Comparing minibinder mutants against a DUF5753 domain-containing protein

The target is a DUF5753 domain-containing protein from Actinomycetes.

Target sequence: MTATIEDVEAAKAKARVRHPAWFRDYARLEASAVEINFFSTLAPPGLLQTEDFVRTLLNGRQPLLSEETIEQRVVSRLARQEILTRWPLPMVTAVIDESVLRRRLGGRKVRQGQLERLLKSGRLRNITLQVLPLDCEENSGVDGPFVLLTPKGKQQVAYLEVQGVGQLITDPEQVRILAARYGSIRGQALTARESLALMQELLGEP

Starting binder sequence: SKFSPEEQERFFEEDRRAKRREFARLLRITRRQLEELAEAGGMTEEEREYYEKFGRLLAEFFPEEVEELFKKYF

Every structure and binding outcome here comes from computation rather than measurement.

The first mutant changes Phe3 to Leu and Glu22 to Ile, and scores about level with the starting design, which remains the reference. In the binder's opening loop, Leu3 keeps target Arg123 but loses the ring's packing against target Lys120 and Leu124. In helix 1, Ile22 trades an unfavorable approach to target Glu51 for contact with target Val75 and Leu78. The pose shifts, and gains and losses may cancel.

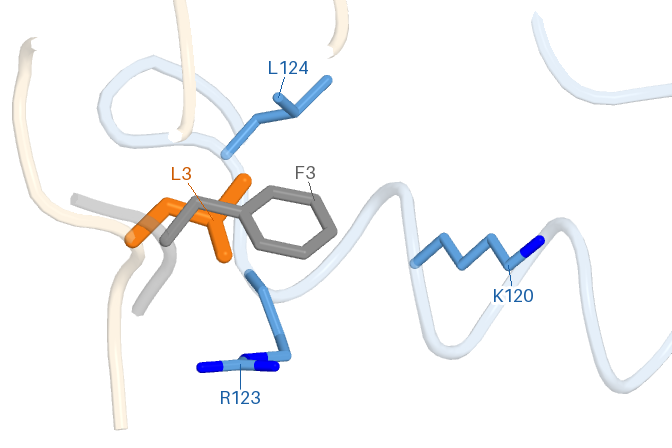
Phe3 to Leu, with the old side chain gray, the new one orange, and target Lys120, Arg123 and Leu124 blue. Throughout, dashed lines are the polar contacts of just the one model drawn; the text follows the consensus of the predictions, so the two can differ.

Glu22 to Val with Lys53 to Glu comes out ahead in the prediction. Val22 rests against target Val75 and Leu78, removing an acid from beside target Glu51. In helix 2, Glu53 forms a salt bridge with target Arg28, where lysine had no steady partner. The binder settles differently, and either improvement in charge matching could contribute. This mutant becomes the reference.

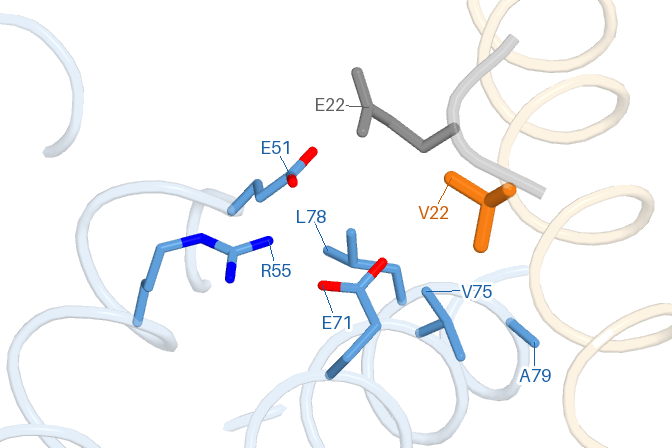
Glu22 to Val among target residues including Glu51, Val75 and Leu78.

Together, Glu7 to Gln, Leu26 to Gly and Phe61 to Lys are predicted to boost binding. Position 7 only grazes target Arg123 either way, and Gly26, in helix 1, gives up most contact with target Val75. Lys61, in helix 2, gains a salt bridge to target Glu82, which the ring only brushed. That firmer contact may help, as may a closer fit with less bulk at position 26. All three mutations carry forward.

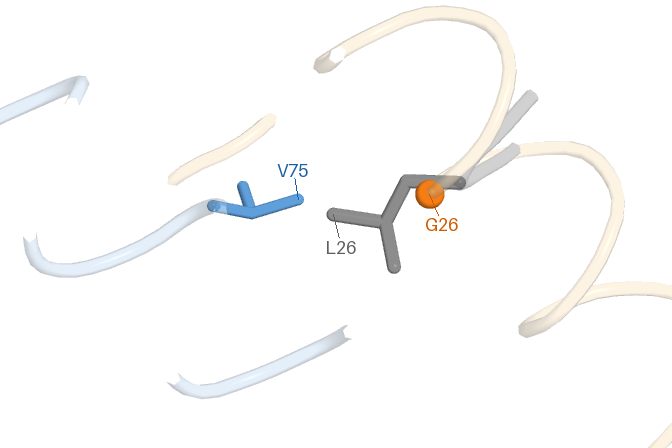
Leu26 to Gly beside target Val75, with the old binder laid onto the new pose.

Phe3 to Met with Phe23 to Asn scores below the reference. Met3 preserves most of the loop's contacts. In helix 1, however, Phe23 covered target Val75, Leu78, Ala79 and Glu82, a patch that Asn23 hardly reaches. A small polar side chain probably suits this largely hydrophobic surface poorly.

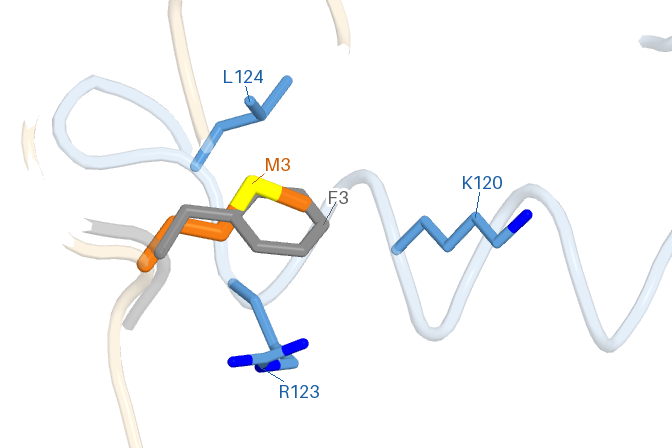
Phe3 to Met near target Lys120, Arg123 and Leu124.

Changing Phe12 to Val and Glu47 to Leu leaves predicted binding about the same, so the reference stays. Val12, in helix 1, still meets target Thr85 but loses target Leu89 and Leu124. Position 47, in helix 2, goes from brushing target Ala15 to lying against target Ala13, which may compensate.

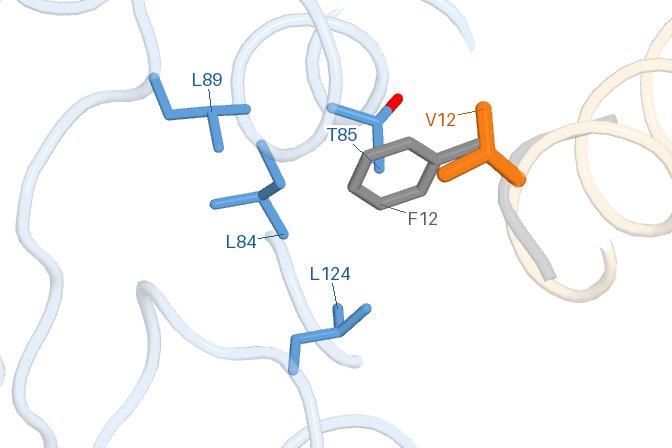
Phe12 to Val with target Leu84, Thr85, Leu89 and Leu124.

The next mutant combines Phe23 to Ile, Tyr51 to Arg and Lys61 to Ala, and comes out far behind in the prediction. Ile23 retains the hydrophobic contacts. Arg51, in helix 2, loses tyrosine's hydrogen bond and packing with target Arg16, whose like charge may repel it. Ala61 exchanges the bridge to target Glu82 for contact with target Ala79. The pose also shifts, so the cause is hard to assign.

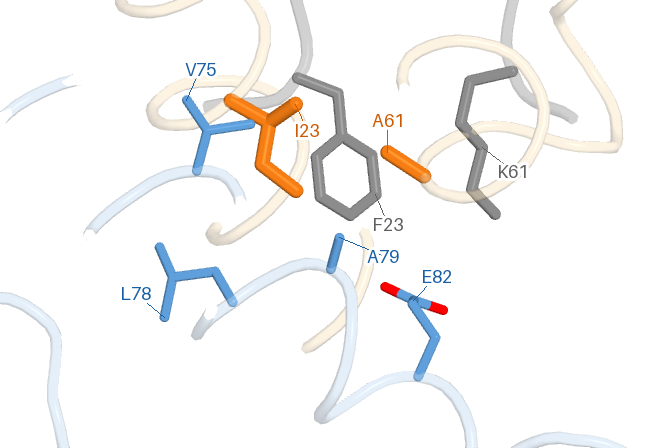
Phe23 to Ile and Lys61 to Ala with target Val75, Leu78, Ala79 and Glu82.

Phe3 to Glu, Arg16 to Ala and Leu58 to Ser are together predicted to diminish binding sharply. Glu3 holds on to target Arg123 but loses target Lys120 and Leu124. The binder's Arg16 and Leu58 only skimmed the target, and their replacements make no steady contact. Since the first mutant lost similar packing without an overall penalty, the cost may lie in the new charge or in weaker support within the binder.

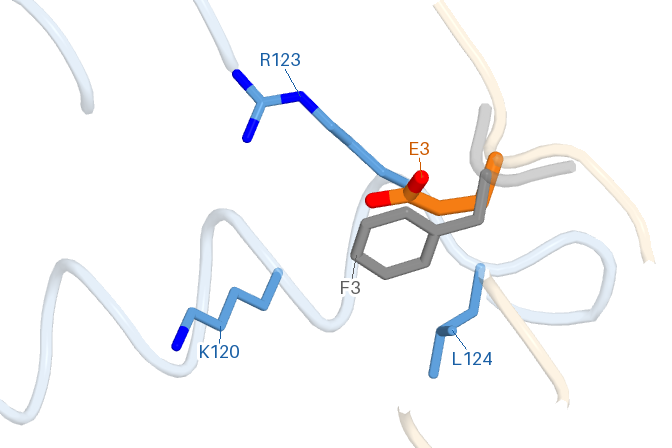
Phe3 to Glu beside target Lys120, Arg123 and Leu124.

With Phe3 to Leu and Val22 to Glu, the binder scores below the reference. Leu3 again touches only target Arg123. Glu22 gains a salt bridge to target Arg55, but leaves target Val75 and sits near two acids, target Glu51 and Glu71. Their repulsion plausibly outweighs the bridge.

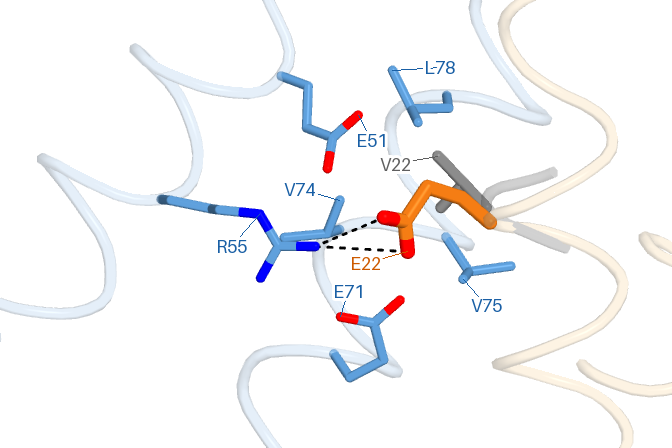
Val22 to Glu among target Glu51, Arg55, Glu71, Val74, Val75 and Leu78.

Phe11 to Trp with Lys61 to Asn roughly ties with the reference and is not kept. Trp11, in helix 1, retains target Lys120 and Leu124 and also reaches target Arg117. Asn61 replaces the salt bridge to target Glu82 with a hydrogen bond, suggesting that a positive charge is optional here.

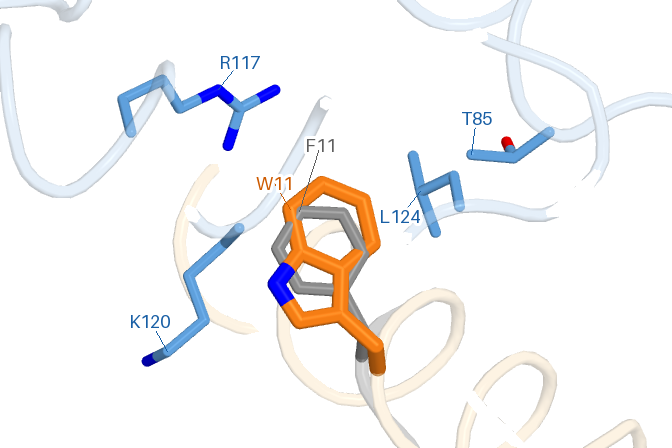
Phe11 to Trp with target Thr85, Arg117, Lys120 and Leu124.

Pairing Lys2 to Asn with Gly26 to Leu puts the binder behind in the prediction. From the opening loop, Lys2 donated hydrogen bonds to the backbone of target Gly122, Leu124 and Ile127, and the shorter Asn2 makes none of them. Leu26 regains target Val75 while the binder's Phe23 loses it, so the added bulk may disturb neighboring packing.

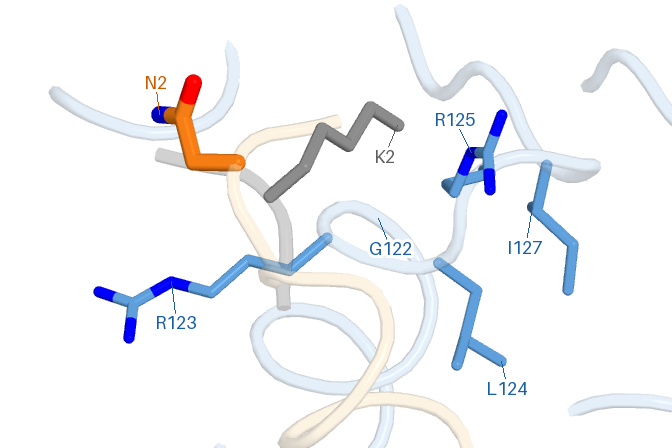
Lys2 to Asn near target Gly122, Arg123, Leu124, Arg125 and Ile127.

Phe3 to Lys with Glu36 to Pro is predicted to diminish binding. Lys3 loses target Lys120 and brings a positive charge close to target Arg123. Pro36 removes an acid from beside target Glu68, but proline lacks the backbone hydrogen bond donor that a helix relies on. Repulsion in the loop or strain in helix 1 could be responsible.

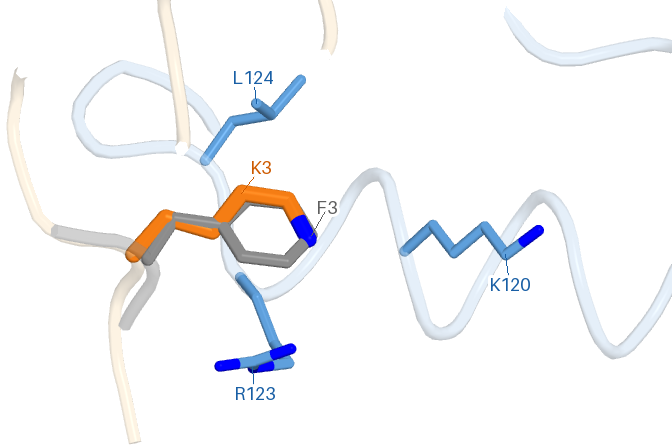
Phe3 to Lys with target Lys120, Arg123 and Leu124.

A mutant carrying Arg25 to His and Gly26 to Leu scores far below the reference. From helix 1, Arg25 formed salt bridges with target Glu51 and Glu71, whereas the shorter, mostly neutral histidine only hydrogen-bonds to the latter. Leu26 again meets target Val75, and several helix 2 contacts disappear. Lost charge pairing and extra bulk may both matter.

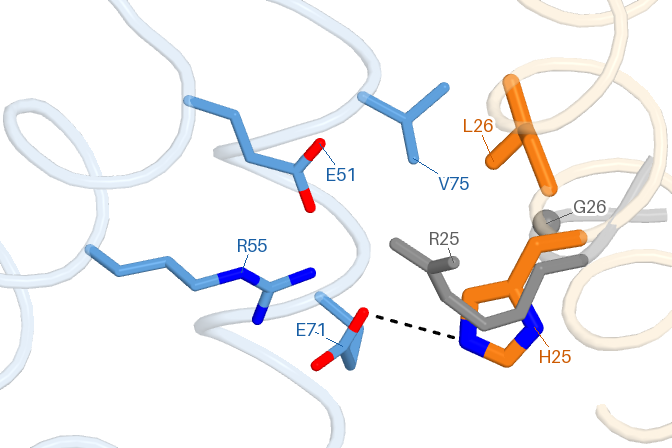
Arg25 to His and Gly26 to Leu beside target Glu51, Arg55, Glu71 and Val75.

Lys2 to His with Phe3 to Leu makes little predicted difference, and the reference stands. His2 swaps lysine's hydrogen bonds for one to the backbone of target Arg123 and leans on target Arg125. Leu3 sheds target Lys120 and Leu124 as before. This tolerance suggests that Glu22 was the greater liability when it accompanied Leu3.

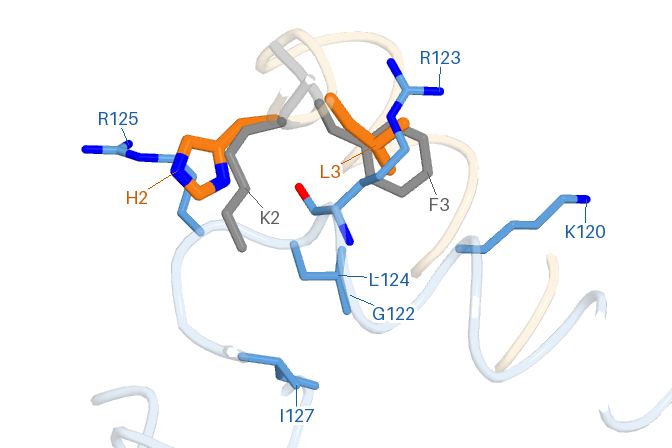
Lys2 to His and Phe3 to Leu among target residues including Lys120, Arg123, Leu124 and Arg125.

Combining Gln8 to Ile, Glu49 to Tyr and Leu57 to Gly leaves the binder far behind in the prediction. Ile8, in helix 1, keeps its packing but cannot reproduce glutamine's hydrogen bond to the backbone of target Arg125. In helix 2, Tyr49 trades a salt bridge with target Arg18 for contacts with target Arg24 and Arg28. Gly57 vacates target Val75, Ser76 and Ala79 and may also loosen its helix. Any of these losses could contribute.

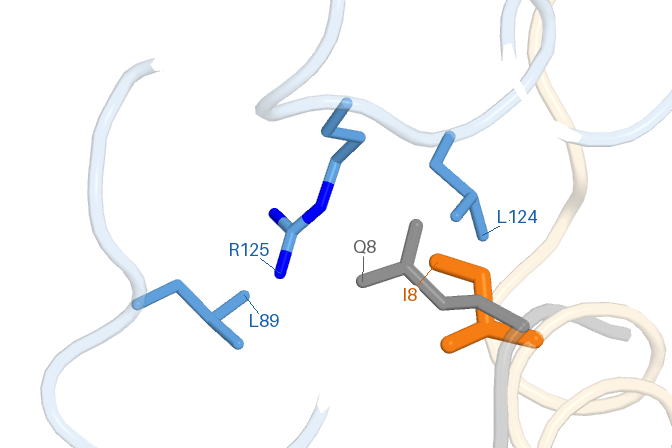
Gln8 to Ile near target Leu89, Leu124 and Arg125.

Lys19 to Ala with Tyr51 to Ser is predicted to diminish binding greatly. Lys19, in helix 1, lay along target Leu78 and hydrogen-bonded to target Gln81, while alanine touches only target Glu82. Ser51 loses tyrosine's hold on target Arg16, and the binder moves on the target. Both replacements appear too short to reach the old partners.

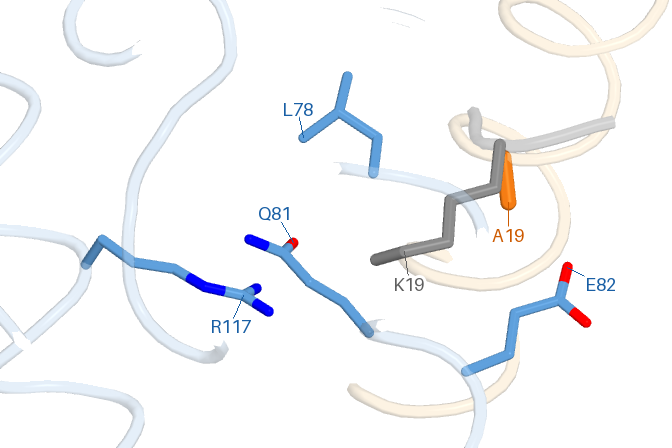
Lys19 to Ala with target Leu78, Gln81, Glu82 and Arg117.

Lys2 to Gln with Phe23 to Met comes out about even in the prediction, leaving the reference in place. Gln2 gives up lysine's bonds to the target backbone but lies against target Arg125 and hydrogen-bonds to it. Met23 keeps only target Ala79 from the ring's patch. A substitute hydrogen bond at position 2 and a still nonpolar side chain at position 23 may explain the tolerance.

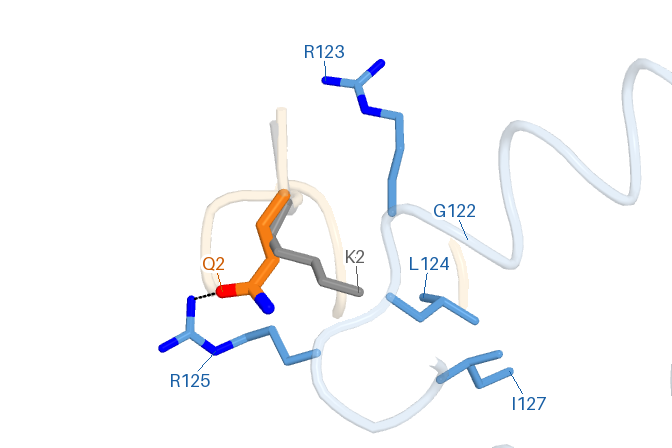
Lys2 to Gln near target Gly122, Arg123, Leu124, Arg125 and Ile127.

With Lys19 to Glu and Phe54 to Pro, the design scores far below the reference. Its placement on the target is too uncertain to read new contacts. In the reference, Lys19 engages target Leu78 and Gln81, and Phe54 covers target Gln72 and Val75. An acid near target Glu82 and a proline within helix 2 are both plausible causes.

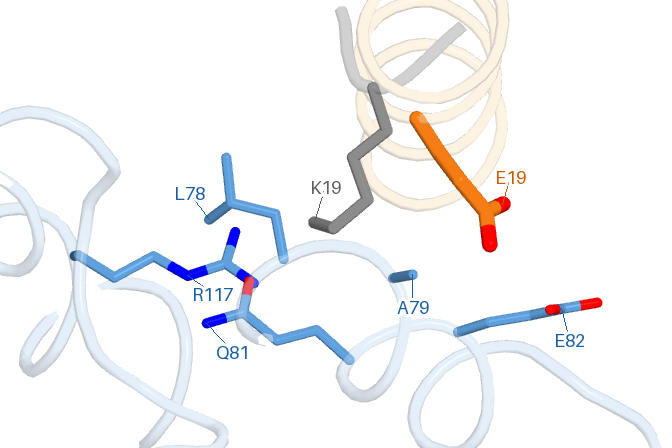
Lys19 to Glu with target Leu78, Ala79, Gln81, Glu82 and Arg117.

Glu60 to Leu with Lys61 to Phe scores far above the reference and replaces it. In helix 2, Glu60 paired with target Arg86 but also sat near the like charge of target Glu82, whereas Leu60 rests on target Ala79. Phe61 trades the salt bridge to target Glu82 for packing against it, and the binder's Arg16 now pairs with that acid. Less repulsion and more nonpolar contact probably outweigh the lost bridges, though neither mutation is tested alone.

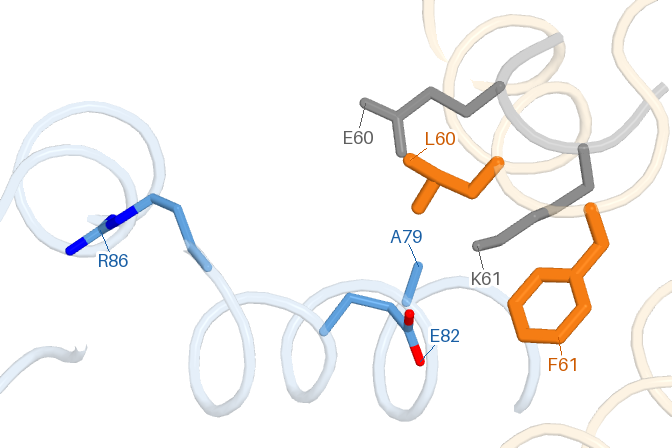
Glu60 to Leu and Lys61 to Phe beside target Ala79, Glu82 and Arg86.

This mutant is the best of the series, far ahead of the starting design in the prediction. It carries Glu7 to Gln, Glu22 to Val, Leu26 to Gly, Lys53 to Glu and Glu60 to Leu, with position 61 back at phenylalanine.

Final binder sequence: SKFSPEQQERFFEEDRRAKRRVFARGLRITRRQLEELAEAGGMTEEEREYYEEFGRLLALFFPEEVEELFKKYF

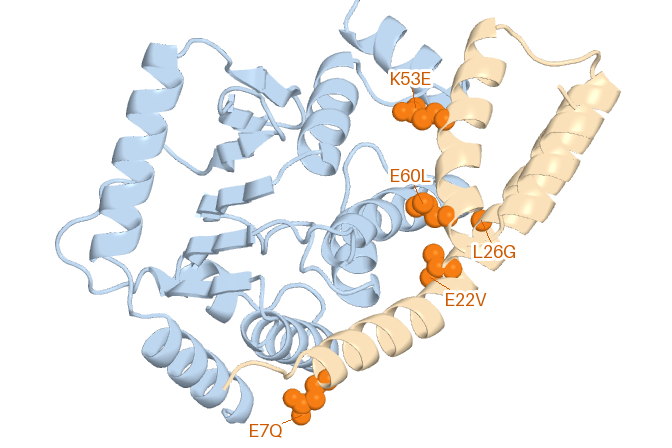
The final complex, with the target pale blue, the binder pale orange, and side chains that differ from the start as orange spheres.

Because the mutations come in groups, the preference at each position is an inference. Along the target helix bearing Val75, Leu78 and Ala79, the predictions favor nonpolar side chains at binder positions 22, 23, 54, 57 and 60, with little bulk at 26. Around that patch they favor long basic residues, the binder's Arg16 and Lys19 toward target Glu82 and its Arg25 toward target Glu71, along with Tyr51 to hydrogen-bond with target Arg16. Near target Arg123, Leu124 and Arg125, they favor hydrophobic side chains at binder positions 3, 11 and 12, and hydrogen bond donors with enough reach at 2 and 8. They disfavor acids at binder positions 19, 22 and 60, either charge at 3, a small polar residue at 23, shortened side chains at 19, 25, 51 and 57, and proline in the body of either helix.